Client: The target is a nuclease from Sphingomonadaceae: MAVAALAPSPGEGASDISCSSIFVVDGDTFRCDGKRIRLQGIDAPELDGHCRPGRQCTPGDPIASTDNLEGLMARGTTRCNQTDTDRYGRIVARCTSKGVDLSCEQVRSGHAVLRYAPISC

The starting nanobody is: QVQLQESGGGLVQPGGSLRLSCTASESISNIFIMGWYRQISGKERELVARIFFYVDRTDYSDSVKGRFTITRDNTKNTVYLQMNSLKRGDTAVYYCNAQVVLEGKLYDIWGQGTQVTVSS

Structure prediction before any mutation:
């Protein structure tokens, strides 16, 4: 099989990421086998009120948002496609767990808001 | 395609009341969140109130809690913002906002804004 068309740059790509070990950091960020992944397109409420200066914090309950993401990811294997890399080198990705898109469901369930460009749902 | 129609702004004395309404086009069948932001002159746009369509939840900024109430008409794509006990500091352009799925994509859409002026 020819796979030459799938040779992405470091930190970028359309590669399929599958997570064996998950640690949820907050409602839009988790660690996948030690690597931090940020869910594309959404902002979740910040733990302890930490948000960027000069921007309005995402309203809501950060503990509930984190717990909701944990619940979604506990249902099955999480798979991600990287879409970007942030300024700190973190993977930005679209991720699914048991057929559910995590970005879309966090917004639909009230645990995050869409930020930036439209995303597929 | 997607439109938010706002109404209800105007001039009111301190202590008075206004009711804003916002209706999303009938072509939108899937709204996740609908609500109101405001822009006080010289400041960034800030959340005022929002209501979630798929969970029983409303959010209010601290500055309006107890004075403003957001409600939804369950038979329409319409939300209302009842603004009571208005203060001069509530003077702002109020924008309706919705997060909606249209043609398989989640969009963040905005109304044109309506001026609310609290002055004696």
């Amino acid at each position: 099989m020819a796979v030459a068309a799938l040779a992405p740059s470091p930190g970028e790509g359309a590669s399929d990421i599958s997570c064996s070990s998950i640690f949820v950091v907050d409602g839009d960020t988790f660690r996948c086998d030690g690597k931090r992944i940020r869910l594309q397109g959404i902002d979740a409420p910040e733990l302890d009120g930490h948000c960027r200066p000069g921007r309005q914090c995402t309203p809501g309950d950060p503990i509930a948002s984190t717990d909701n993401l944990e619940g979604l990811m506990a249902r099955g294997t999480t798979r991600c496609n990287q879409t970007d890399t942030d300024r700190y080198g973190r993977i930005v990705a679209r991720c699914t767990s048991k057929g559910v898109d995590l970005s879309c469901e966090q917004v639909r369930s009230g645990h995050a808001v869409l930020r930036y460009a439209p995303i597929s749902c | 395609q997607v439109q938010l129609q706002e109404s209800g702004g105007g001039l009111v004395q301190p202590g008075g009341s206004l009711r804003l309404s916002c209706t999303a086009s009938e072509s939108i069948s899937n709204i996740f969140i609908m609500g109101w932001y405001r822009q006080i002159s010289g400041k960034e746009r800030e959340l005022v109130a929002r209501i979630f369509f798929y969970v029983d939840r409303t959010d209010y900024s601290d500055s309006v809690k107890g004075r403003f109430t957001i409600t939804r008409d369950n038979t329409k794509n319409t939300v209302y913002l009842q603004m009571n006990s208005l203060k001069r500091g509530d003077t702002a352009v109020y924008y309706c906002n919705a997060q909606v799925v249209l043609e398989g994509k989640l969009y963040d859409i905005w109304g044109q804004g309506t001026q609310v002026t609290v002055s004696s």

How does it sit?

Consultant: Mainly against the target's C-terminal stretch. The structures and binding effects described here are all computed, not measured in a laboratory. Numbering is sequential along each chain.

Binder F32 in CDR1, with Y54 and V55 in CDR2, covers the target helix at V107, R108 and S109. Binder F52 and R57 meet target G110, while framework L47 and CDR2's R50 reach the target loop around P59. In CDR3, Q99 hydrogen-bonds to the backbone of target L114, and G104 and L106 pair with the backbone of target C121 and I119.

Client: What does the first step, F32L, do?

Consultant: It ranks about the same, so the start remains the incumbent. Leucine rests on target V107 and R108 as phenylalanine does, suggesting that an aromatic ring is optional here.

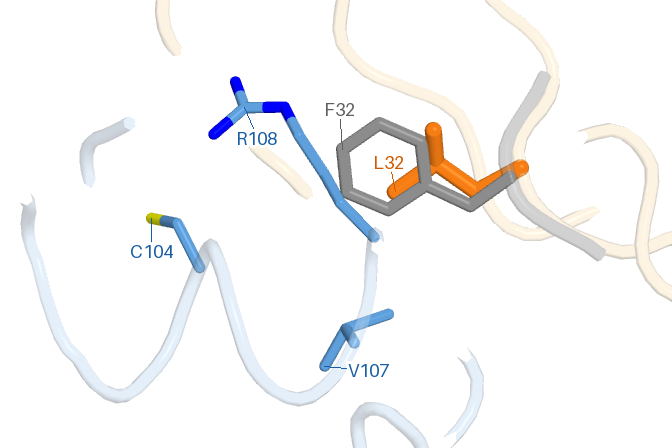
F32L beside target C104, V107 and R108, with the old side chain gray, the new one orange and target residues blue. These views use one predicted model apiece and draw its polar contacts as dashes; the text counts only contacts that most of the models share.

Client: And Y54P in CDR2?

Consultant: A predicted loss. Tyrosine lies against target R108, whereas proline finds no lasting contact, and neighboring binder V55 leaves target S109. Proline's restricted backbone may reshape the loop.

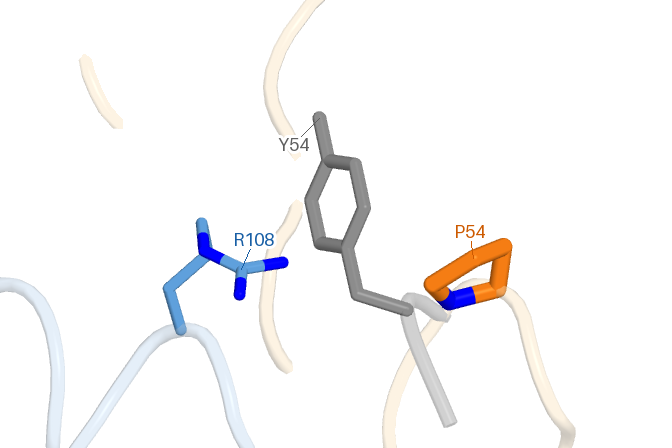
Y54P with target R108.

Client: How does R57I fare?

Consultant: It ranks far lower. Arginine donates a hydrogen bond to the backbone of target G110, which isoleucine's side chain cannot do. The variant has no reliable placement, so blaming that bond is an inference.

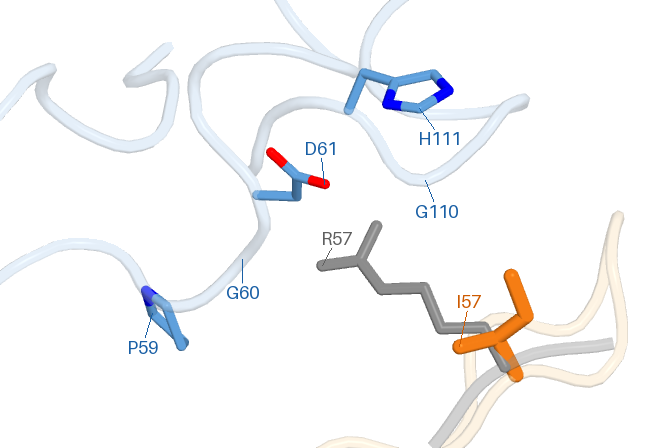
R57I overlaid on the earlier pose, with target P59, G60, G110 and H111.

Client: What about K105A in CDR3?

Consultant: No appreciable predicted change, and the incumbent stays. Lysine leans on target I119, while alanine touches target L6 instead. The long, charged side chain appears dispensable.

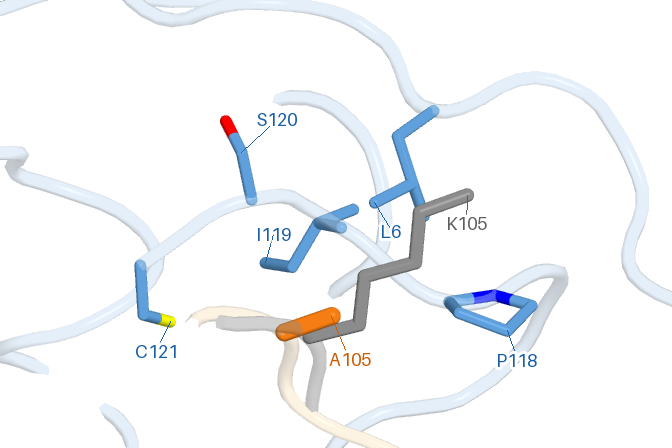
K105A with target L6 and P118 through C121.

Client: V55Y?

Consultant: The calculation strongly disfavors it. Valine sits against target S109, and with tyrosine the complex has no dependable arrangement. The large ring may not fit beside the helix.

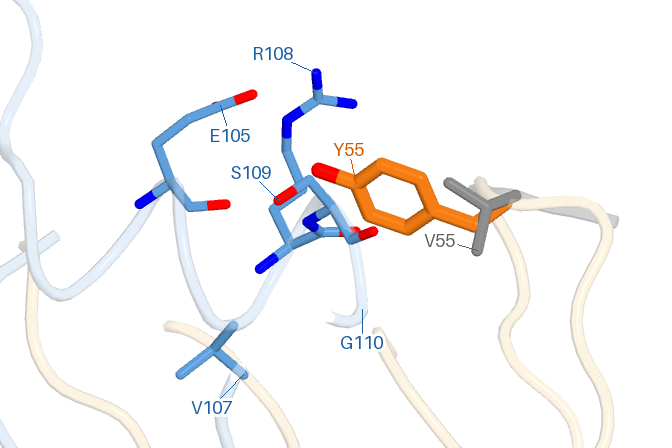
V55Y superimposed on the earlier pose, with target E105 and V107 through G110.

Client: What happens with Y107L in CDR3?

Consultant: It ranks higher and becomes the incumbent. Both side chains lie on target P118, whose ring suits nonpolar packing, and binder R50 stops packing against target P59. Neither observation explains the improvement.

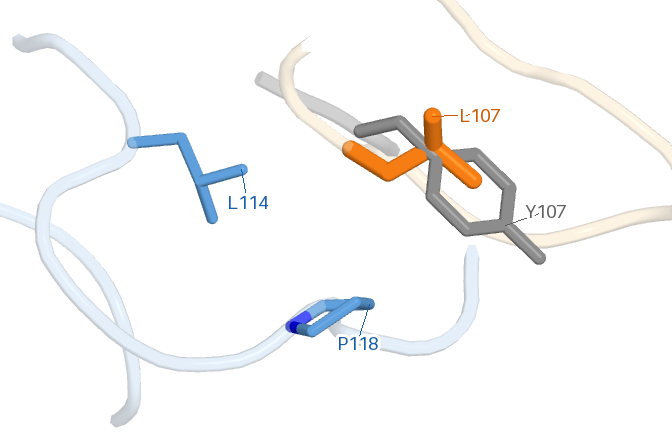
Y107L with target L114 and P118.

Client: Building on that, Q99N?

Consultant: A large predicted loss. Glutamine both packs against target L114 and hydrogen-bonds to its backbone. Asparagine offers the same amide on a chain one carbon shorter, yet gives no trustworthy pose, so reach may matter.

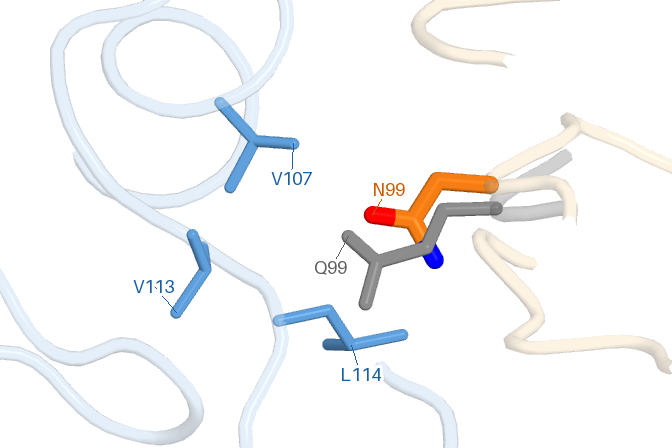
Q99N with target V107, V113 and L114.

Client: And Q99G?

Consultant: That is also a far poorer predicted binder, with its position on the target uncertain. Glycine has no side chain to supply either interaction with target L114.

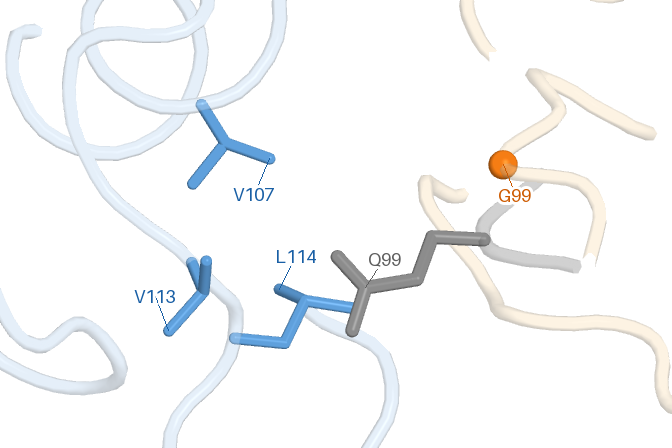
Q99G with target V107, V113 and L114.

Client: What does K105V give?

Consultant: A predicted gain, which is carried forward. In the incumbent, lysine rests on target P118, while valine only grazes the target from P118 to C121. Tighter contact is therefore not the explanation. Valine favors an extended backbone and might steady the pairing made by its binder neighbors, G104 and L106.

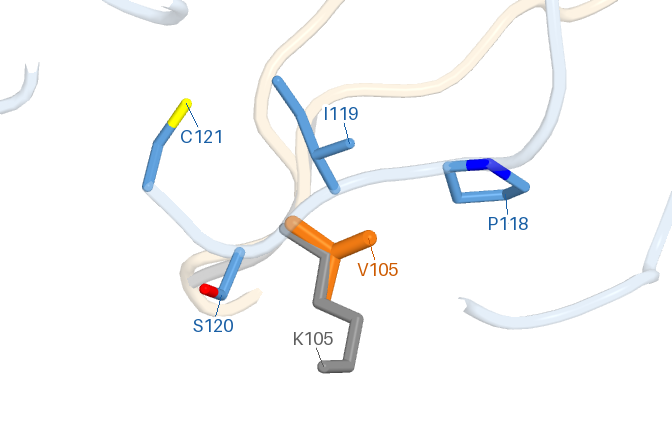
K105V with target P118, I119, S120 and C121.

Client: How about F52V+L107P?

Consultant: The pair is computed to be highly unfavorable. Binder F52 covers target G110 and binder L107 covers target P118, but the variant cannot be placed with confidence. Valine removes a broad ring and proline constrains CDR3; either or both could be responsible.

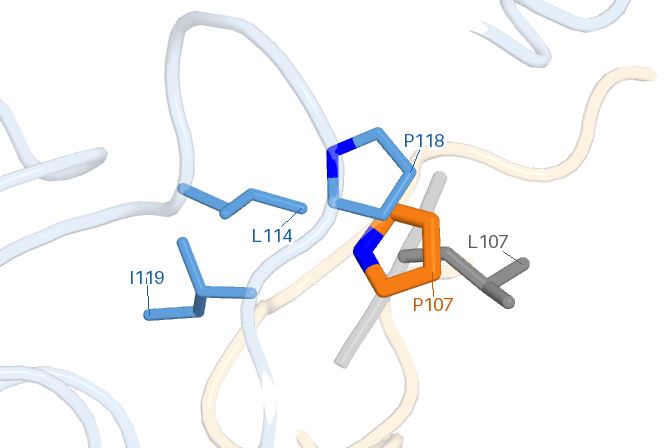
L107P overlaid on the earlier pose, with target L114, P118 and I119.

Client: What does F32E do?

Consultant: It ranks much lower, and no clear binding arrangement emerges. Glutamate might seem a partner for target R108, but phenylalanine also covers nonpolar target V107. Since leucine is tolerated, the likely problem is putting a charge on a hydrophobic contact.

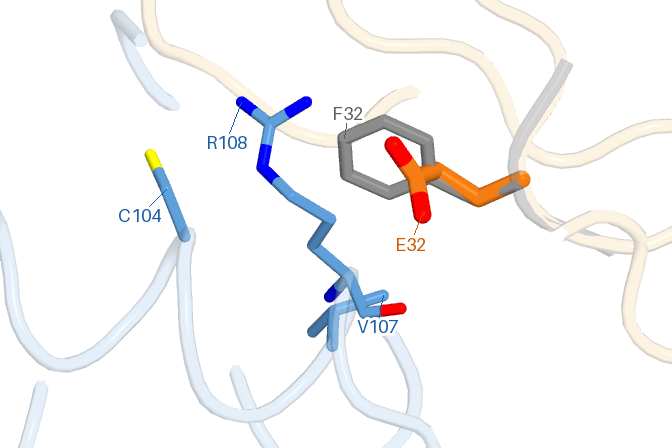
F32E superimposed on the earlier pose, with target C104, V107 and R108.

Client: And R57K?

Consultant: The calculation favors it, making it the new incumbent. Arginine at this stage hydrogen-bonds to the backbones of target P59 and G110. Lysine keeps only the G110 bond, and binder R50 gains contact with target V113. Alongside the isoleucine result, this suggests a donor for target G110 matters, though lysine's advantage is unexplained.

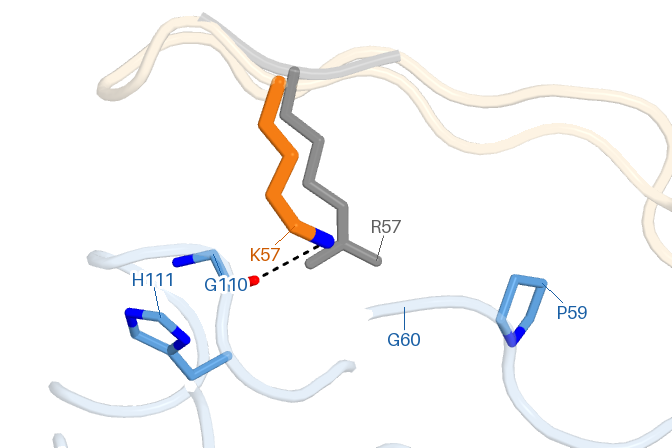
R57K with target P59, G60, G110 and H111.

Client: How does Q99N do in this background?

Consultant: Again it is strongly disfavored. Asparagine keeps the hydrogen bond to target L114 but packs against target V107 instead. Binder D108 picks up target L114, while binder I33 and R50 lose target V113, and binder D59 loses target P59. The bond alone seems insufficient; glutamine's length may let the surrounding residues seat properly.

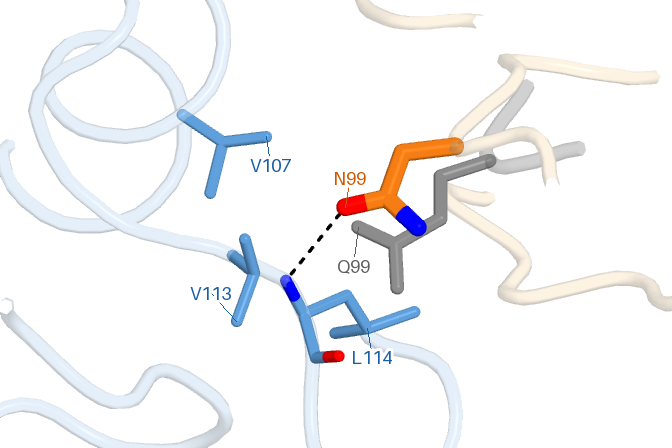
Q99N with target V107, V113 and L114.

Client: And F32L on this incumbent?

Consultant: The ranking is essentially unchanged, so phenylalanine stays. Leucine holds target R108 but not V107. Binder Y54 also leaves target R108, and a salt bridge from binder E44 to target R55 disappears, with no evident net cost.

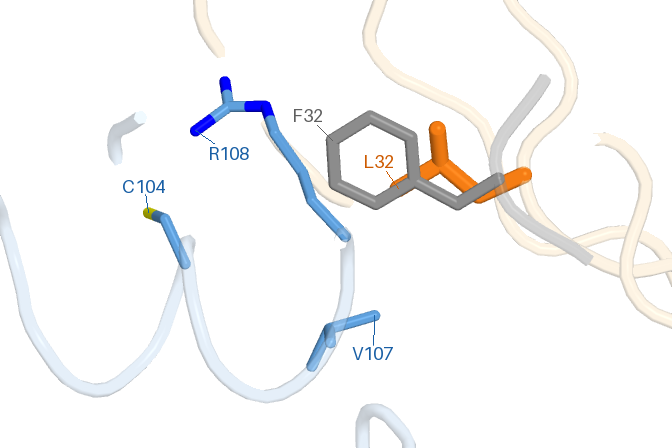
F32L with target C104, V107 and R108.

Client: What about R50H+L107R?

Consultant: This is a better predicted binder, and both swaps are kept. The shorter histidine only brushes target V113, where R50 packs. Arginine takes over leucine's contact with target P118, plausibly through its hydrocarbon stem. Binder I33 gains target V107 and binder V105 settles onto target P118, although binder E44 loses its salt bridge. Neither swap can be credited alone.

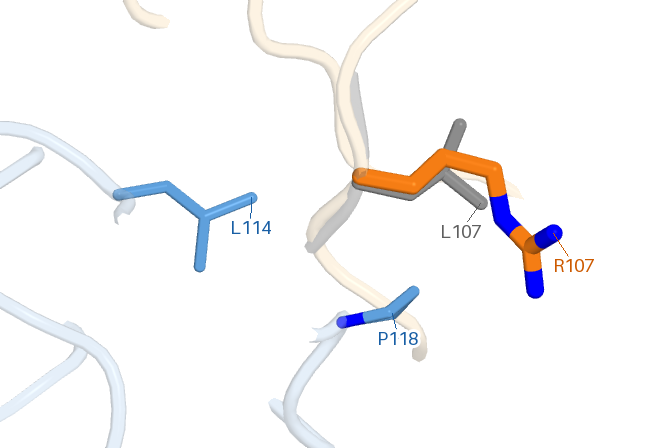
L107R with target L114 and P118.

Client: Then R107F?

Consultant: It ranks about level, leaving arginine in place. Phenylalanine also lies on target P118, though binder V105 loses its contact there. A positive charge does not appear necessary.

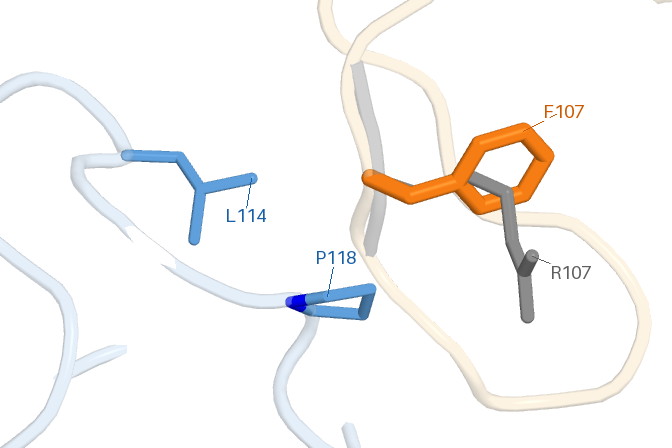
R107F with target L114 and P118.

Client: And F52L?

Consultant: It is computed to be unfavorable. Phenylalanine spans target G110 and A112, while leucine reaches only G110. These tiny residues leave backbone exposed, which a flat ring probably covers better.

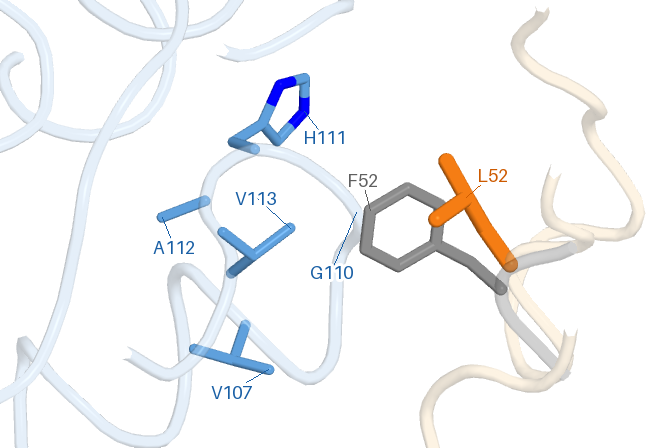
F52L with target V107 and G110 through V113.

Client: Which design is best overall?

Consultant: The incumbent from the R50H+L107R step. Relative to the start it carries R50H+R57K+K105V+Y107R and ranks far higher, with a confidently predicted interface. Its sequence is: QVQLQESGGGLVQPGGSLRLSCTASESISNIFIMGWYRQISGKERELVAHIFFYVDKTDYSDSVKGRFTITRDNTKNTVYLQMNSLKRGDTAVYYCNAQVVLEGVLRDIWGQGTQVTVSS

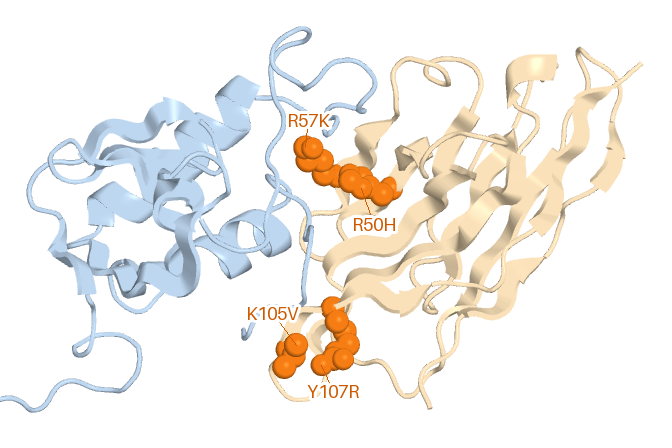
The final complex, with the target pale blue, the binder pale orange and the side chains that differ from the start as orange spheres.

Client: So what does this target want from a binder?

Consultant: The predictions favor close packing combined with hydrogen bonds to its backbone. Keep binder Q99 for target L114, and a long donor at binder 57, preferably lysine, for target G110. Along the target helix and the loop after it, they favor phenylalanine or leucine at binder 32, phenylalanine at 52, tyrosine at 54 and compact valine at 55.

Binder G104 and L106 pair with the target's tail, and binder L47 meets target Q56 and P59, though none of these is varied. Valine is preferred at binder 105. Binder 107 needs to cover target P118 but accepts quite different side chains, and H50 is supported only together with R107.

The calculation disfavors shortening binder 99, glutamate at 32, leucine at 52, proline at 54, a bulky ring at 55, isoleucine at 57, and the combination F52V+L107P.